# Side-chain substitutions in a minibinder against an RNA polymerase sigma factor

The target is an RNA polymerase sigma factor, or possibly one domain of it. Its site is broad and mostly helical, with aromatic and aliphatic patches bordered by charged residues.

Target sequence: MTDKSLCDEIYFNEFYTTHIQSASNFAYYKSGDKNTALDLAQEAFIKIWENCSKIDFTKAKSYLFTVVNNLFLNKVKHEKVVFEYAKSSPYLDVNNQSPEYLLEEEEFKLKLKKAIEDLTEGEREVFLMNRIDGKKYREIAEILAISQKAVEKRMSLALKKLRTKIDGI

The binder has 70 residues and three helices.

Starting sequence: MKTIKELQKEKKKKVIKNAIKFAKENGLDEAAQKKLIRLLLILLDIINELFLSDEFFKELLKKIKKRKKQ

This is the structural model for those sequences.
Amino acid sequence: MTDKSLCDEIYFNEFYTTHIQSASNFAYYKSGDKNTALDLAQEAFIKIWENCSKIDFTKAKSYLFTVVNNLFLNKVKHEKVVFEYAKSSPYLDVNNQSPEYLLEEEEFKLKLKKAIEDLTEGEREVFLMNRIDGKKYREIAEILAISQKAVEKRMSLALKKLRTKIDGI
Amino acid sequence: MKTIKELQKEKKKKVIKNAIKFAKENGLDEAAQKKLIRLLLILLDIINELFLSDEFFKELLKKIKKRKKQ
Repeated sequence: MTDKSLCDEIYFNEFYTTHIQSASNFAYYKSGDKNTALDLAQEAFIKIWENCSKIDFTKAKSYLFTVVNNLFLNKVKHEKVVFEYAKSSPYLDVNNQSPEYLLEEEEFKLKLKKAIEDLTEGEREVFLMNRIDGKKYREIAEILAISQKAVEKRMSLALKKLRTKIDGI
Repeated sequence: MKTIKELQKEKKKKVIKNAIKFAKENGLDEAAQKKLIRLLLILLDIINELFLSDEFFKELLKKIKKRKKQ
């Protein structure tokens, strides 16, 4: 049992700065919406701060993601997740891009968006937490409260689905 | 102290490095590896809306602490 407490501003500040980005990313992988993701992450840290005396510091990271997940479930109805696709940046720097290149890039982005939307929530979370956030399977398993084998299976299924939707993966 | 631009460059390198390792572990050929990397970099661009400045995170932290001390 450690003497560290999230009620100590030094430890809370360190915990916040360490985890705010990944908690926000996690909420974004669930919701597909930046504003929702930031609101859920902020609300989760508020709950941790308000209940800091009840939280075992050694389990604070897992608790944070559990709170984000629960807040998401309470806020989101039976809506299909649709990732906000940033408008094709007008990289209207036509010096380096032909019309054919721009069309092919847009087609690939649309295929990608569709493929990610067609993943289950669990597959999407595992794939993006590992591929974008760089979290190892053991850490993902702890965060999602599932076995490491389940993480591996979700990753395998995600890759299989991406291969079906995007030629050559 | 690293700038946002430097942090994004480091993240991009890390995503590429991890994608190469993932491709080897899952038996992807070079063409599949290149498409995986392209896919991940596009996703990273989309997620970059969530990369906030250190200043923004500090201000958000102040708001969080203010609510506890009411």

All structures here are computed, and each ranking is a prediction from a modeled interface rather than a measurement. Each variant is built on the current lead, initially the starting design, and compared with it. Substitutions carry forward only when a variant ranks higher.

## E to D at position 49

Substituting E to D at position 49 leaves the rank about the same. This loop residue keeps its backbone hydrogen bond to target K34. The shorter side chain stops packing against K34 but also avoids the like charge of target E84, so the effects may cancel.

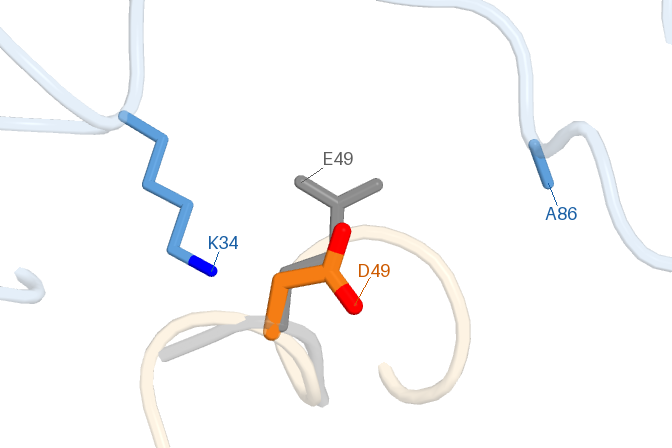
E to D at position 49, with the old side chain in gray, the new one in orange, and target K34 and A86 in blue. Throughout, dashed lines are the polar contacts of just the one model drawn; the text goes by what most predictions agree on, which may be fewer bonds.

## L to Q at position 7

With L to Q at position 7, the variant ranks higher and becomes the current lead. Neither side chain at this helix 1 position holds a steady target contact, so direct contacts do not explain the gain. Elsewhere, binder L28 now meets target R163, and binder K65 meets target F12.

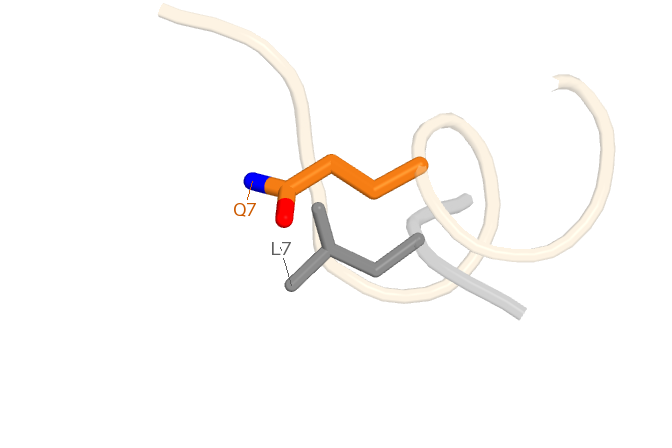
L to Q at position 7, with no target residue near enough to draw.

## A to I at position 19, K to I at 35, R to L at 67

Combining A to I at position 19, K to I at position 35 and R to L at position 67 ranks far lower. In the current lead, A19 in helix 1 grazes target R131, K35 in helix 2 hydrogen-bonds to the backbone of target D167, and loop residue R67 forms a salt bridge with target E50. Hydrocarbon side chains cannot supply those polar interactions, but the variant cannot be placed reliably on the target, so the cause is uncertain.

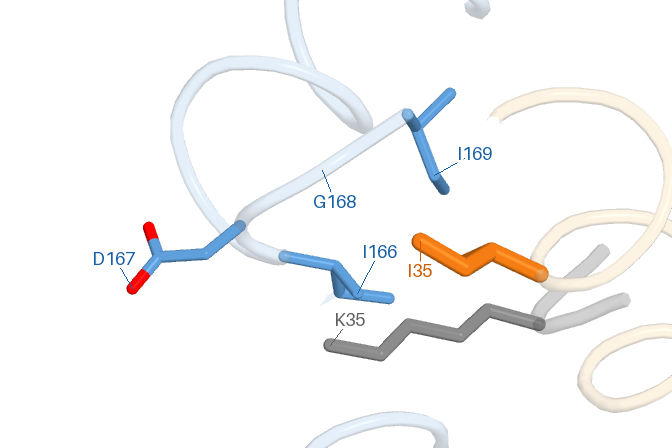
K to I at position 35, with target I166, D167, G168 and I169.

## K to A at position 11, F to N at 51, L to V at 61

The design ranks lower with K to A at position 11, F to N at position 51 and L to V at position 61. All three positions lose steady contact as the pose shifts. Helix 1 gives up K11's hydrogen bonds to the backbone of target I132 and D133, loop residue 51 leaves target Q21, and helix 3 residue 61 leaves target F12, N13 and Y16. The smaller side chains probably lack reach, though none is tested alone.

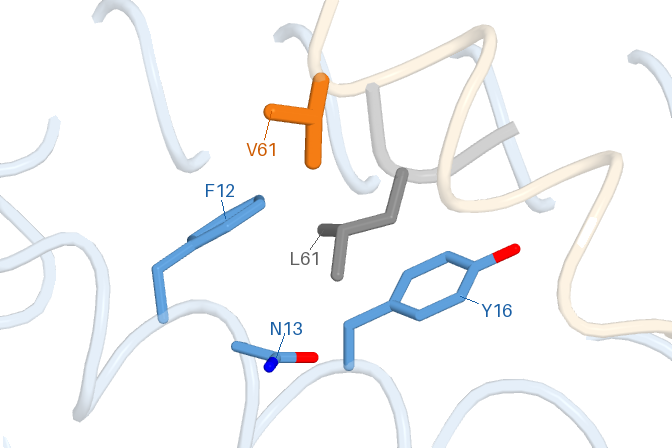
L to V at position 61, beside target F12, N13 and Y16.

## K to E at position 35, I to V at 42

Pairing K to E at position 35 with I to V at position 42, both in helix 2, ranks lower. E35 rests against target G168 and loses the hydrogen bond to D167, whose acidic side chain may also repel it. V42 still packs against target F108 and L112 and adds K109, making the charge reversal the likelier, though unproven, cause.

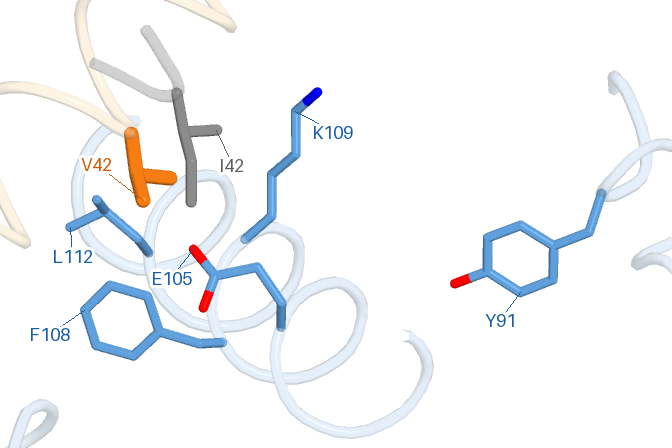
I to V at position 42, near target F108, K109 and L112.

## L to R at position 39, L to T at 40

The rank is essentially unchanged by L to R at position 39 with L to T at position 40. In helix 2, R39 trades target L112 for F108 and gains a salt bridge and hydrogen bond with target D167. T40 only brushes target R131 and I132, where leucine packed against both and F127. The pose shifts, and new polar contacts may offset the lost packing.

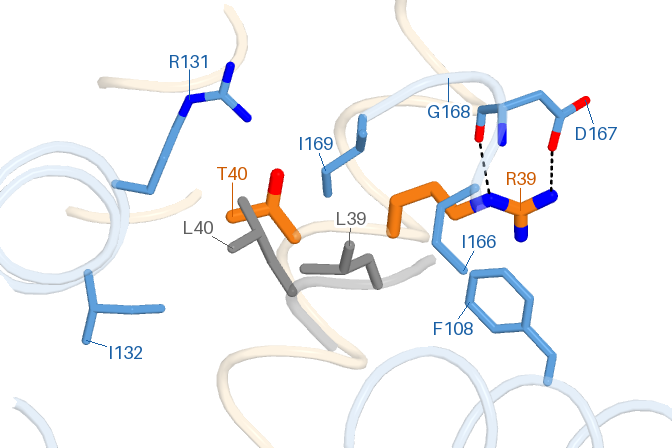
L to R at position 39 and L to T at position 40, with target F108, R131, I132 and D167.

## N to D at position 26

The variant with N to D at position 26 ranks far lower. In helix 1, N26 lies against target L159 and makes a backbone hydrogen bond to target R163. D26 keeps neither contact, and nearby binder F22 loses target M155 and L159. A negative charge may be poorly tolerated beside this hydrophobic patch.

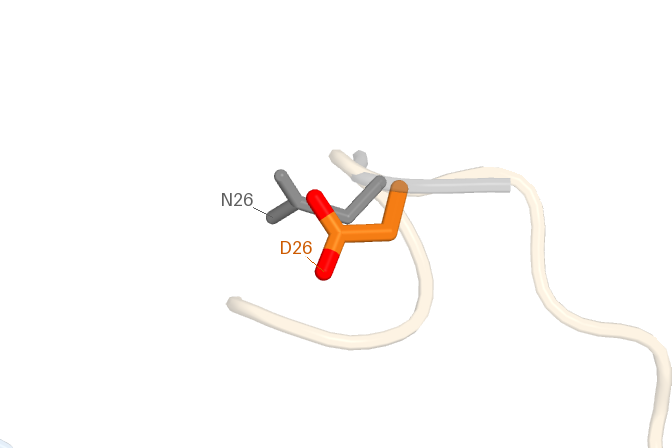
N to D at position 26, with the old binder overlaid on the new pose and no target residue near enough to draw.

## L to F at position 50, I to V at 64, R to N at 67

Together, L to F at position 50, I to V at position 64 and R to N at position 67 rank lower. Loop residue F50 adds contacts with target S24, A37 and L38. However, V64 in helix 3 loses target Y16 and W49 while gaining Q42, and N67 lacks the salt bridge to target E50. These losses may outweigh the broader loop packing.

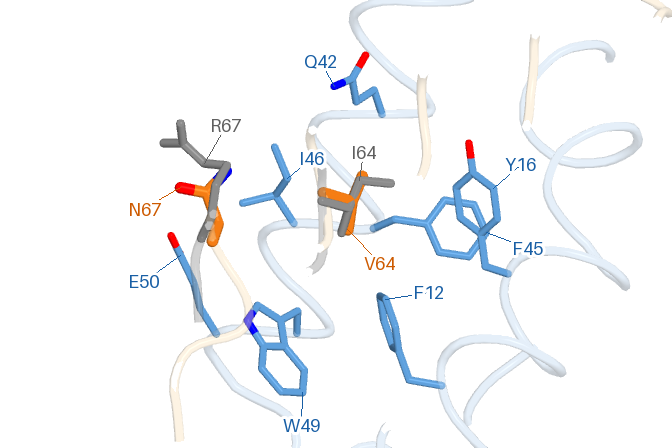
I to V at position 64 and R to N at position 67, with target F12, Y16, I46, W49 and E50.

## L to N at position 40

With L to N at position 40, the variant ranks about level with the current lead. Leucine's packing against target F127, R131 and I132 dwindles to glancing contact with the latter two. The pose shifts, bringing binder M1 to target E14 and binder Q7 to target T17, which may compensate.

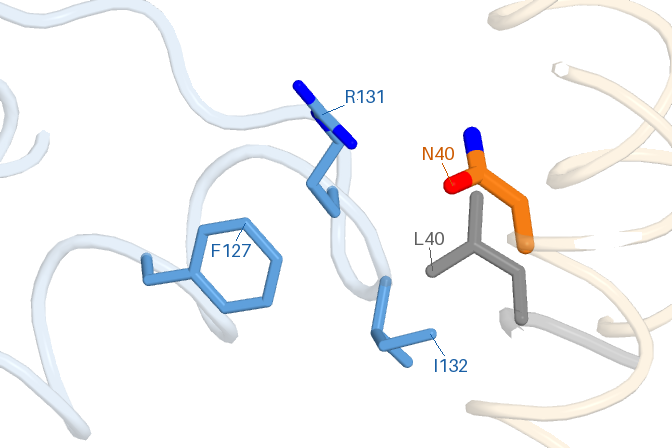
L to N at position 40, facing target F127, R131 and I132.

## R to N at position 67

On its own, R to N at position 67 ranks lower. Both side chains pack against target I46, but the short, neutral asparagine cannot form a salt bridge with target E50. This isolated substitution suggests that the charge pair matters.

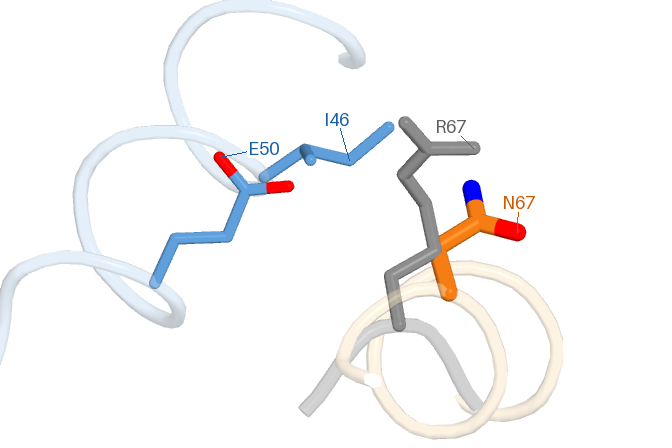
R to N at position 67, beside target I46 and E50.

## L to I at position 50, L to Y at 61

A variant carrying L to I at position 50 and L to Y at position 61 ranks lower. I50 retains target Y28 and K34, and Y61 retains target F12, N13 and Y16, so their own contacts offer no explanation. Binder I64 loses target W49 and binder K65 loses its hydrogen bond to target N13, hinting that helix 3 fits less well.

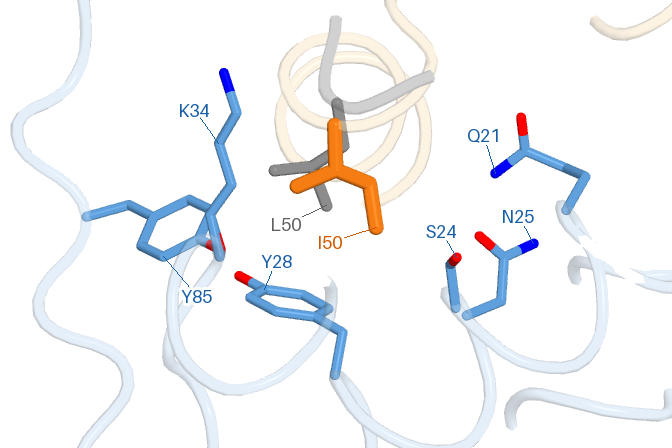
L to I at position 50, near target Q21, Y28 and K34.

## F to I at position 22, E to S at 49

With F to I at position 22 and E to S at position 49, the design ranks far lower. The F22 ring in helix 1 spans target R131, M155 and L159, whereas isoleucine reaches only R131. S49 gives up just a faint contact with target K34. Losing the ring is plausibly costly in this pose, although the two effects are not separated.

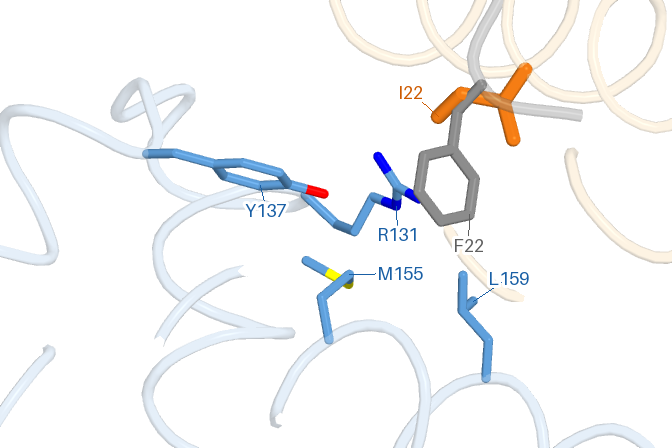
F to I at position 22, with target R131, Y137, M155 and L159.

## L to M at position 50, L to R at 60

Substituting L to M at position 50 and L to R at position 60 ranks higher, and both pass into the current lead. Flexible M50 keeps target Y28 and K34 and adds L38. In helix 3, L60 packed only against target Q42, while R60 forms a salt bridge with target D39 and hydrogen bonds with Q42 and the L38 backbone. Arginine's length and charge appear to suit this polar edge, though either substitution could contribute.

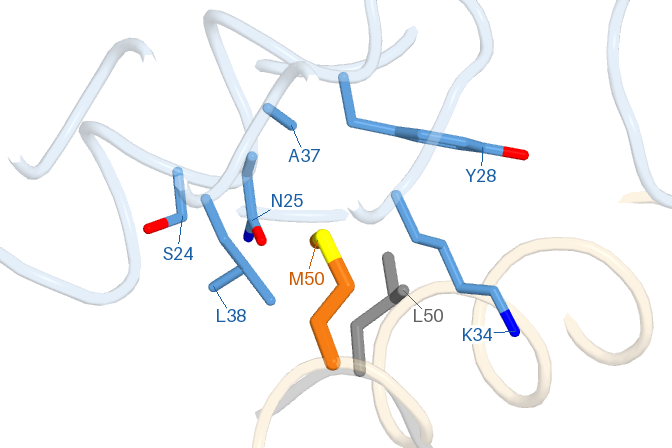
L to M at position 50, near target Y28, K34 and L38.

## I to V at position 47, R to Q at 60, R to K at 67

The combination of I to V at position 47, R to Q at position 60 and R to K at position 67 ranks lower. V47 in helix 2 loses firm packing against target Y28 and Y29. Q60 hydrogen-bonds to target Q42 but has no salt bridge to D39, and K67 keeps target I46 but loses E50. Since lysine is also positive, arginine's reach and geometry may matter at position 67.

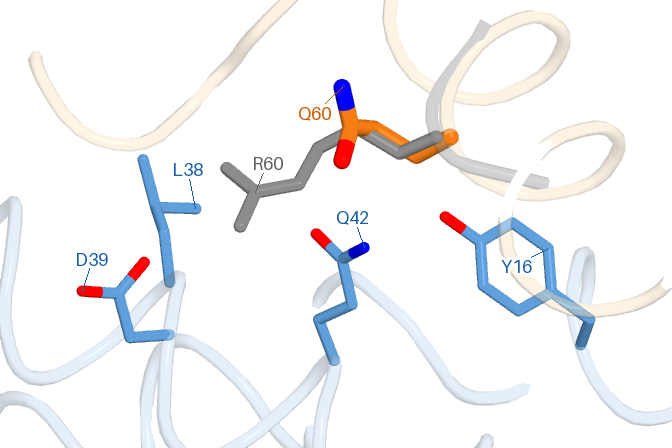
R to Q at position 60, with target Y16, L38, D39 and Q42.

## F to I at position 22, L to N at 40, F to D at 51

With F to I at position 22, L to N at position 40 and F to D at position 51, the variant ranks higher and becomes the current lead. Local contacts do not explain this: I22 only grazes target R131, N40 brushes target R131 and I132, and D51 leaves target Q21 and S24.

The pose shifts, however, setting binder M1 against target E14 and T17 and binder I4 against target Q21. This arrangement may depend less on the F22 ring, which would explain why I22 fares differently here than alongside S49.

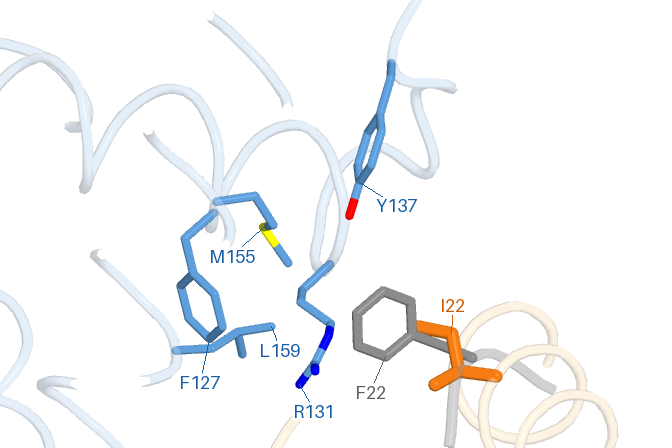
F to I at position 22, with target F127, R131, M155 and L159.

## K to E at position 2, L to P at 43, E to R at 49

Introducing K to E at position 2, L to P at position 43 and E to R at position 49 ranks far lower. In the current lead, K2 near the amino terminus skims target T17, L43 packs against target L112, I116 and F127, and E49 pairs with target K113. Proline probably disrupts helix 2, and arginine may repel K113, but no dependable pose is available to support either inference.

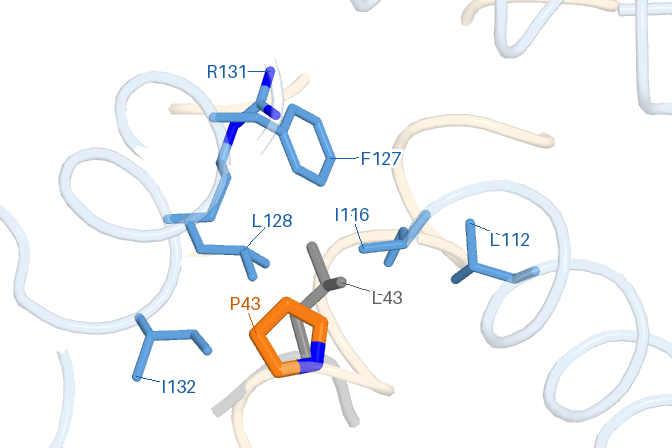
L to P at position 43, with target L112, I116 and F127.

## The highest-ranking design

The best design combines L to Q at position 7, F to I at 22, L to N at 40, L to M at 50, F to D at 51 and L to R at 60. It ranks far higher than the start, and its interface is predicted with confidence.

Final sequence: MKTIKEQQKEKKKKVIKNAIKIAKENGLDEAAQKKLIRLNLILLDIINEMDLSDEFFKERLKKIKKRKKQ

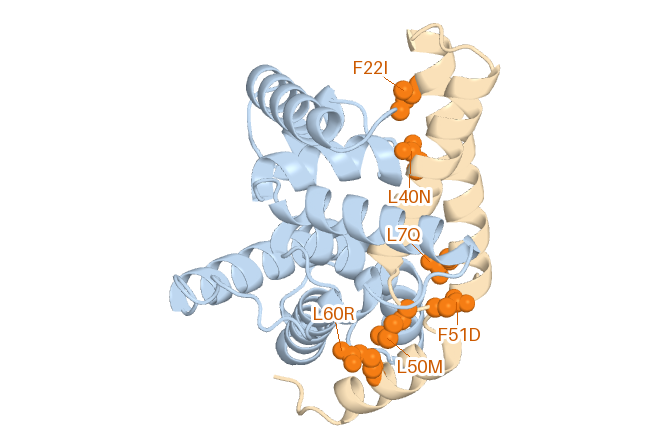
The final complex, with the target in pale blue, the binder in pale orange and side chains that differ from the start as orange spheres.

## What this target wants from a binder

The predictions favor full-sized aliphatic side chains on two binder helices. In helix 2, L39, I42, L43 and I46 cover the target patch around F108, L112, I116 and F127, while I47 meets target Y28 and Y29. In helix 3, L61 and I64, joined by aromatic F57, cover the target surface around F12, Y16 and W49.

Around these patches, the models favor complementary charges, particularly arginines at binder positions 60 and 67 facing target D39 and E50. Binder K11, K35, R38, E49 and K65 pair with target D133, D167, E105, K113 and E9, respectively. Glutamine is preferred to leucine at position 7, position 40 tolerates polar residues, and the value of a ring at position 22 appears to depend on the pose.

The predictions disfavor aspartate at position 26 and asparagine at 67. Less certainly, because the evidence comes from combined substitutions, they argue against proline in helix 2, removing the positive charge at 35, and shortening the side chains at 47, 61 and 64.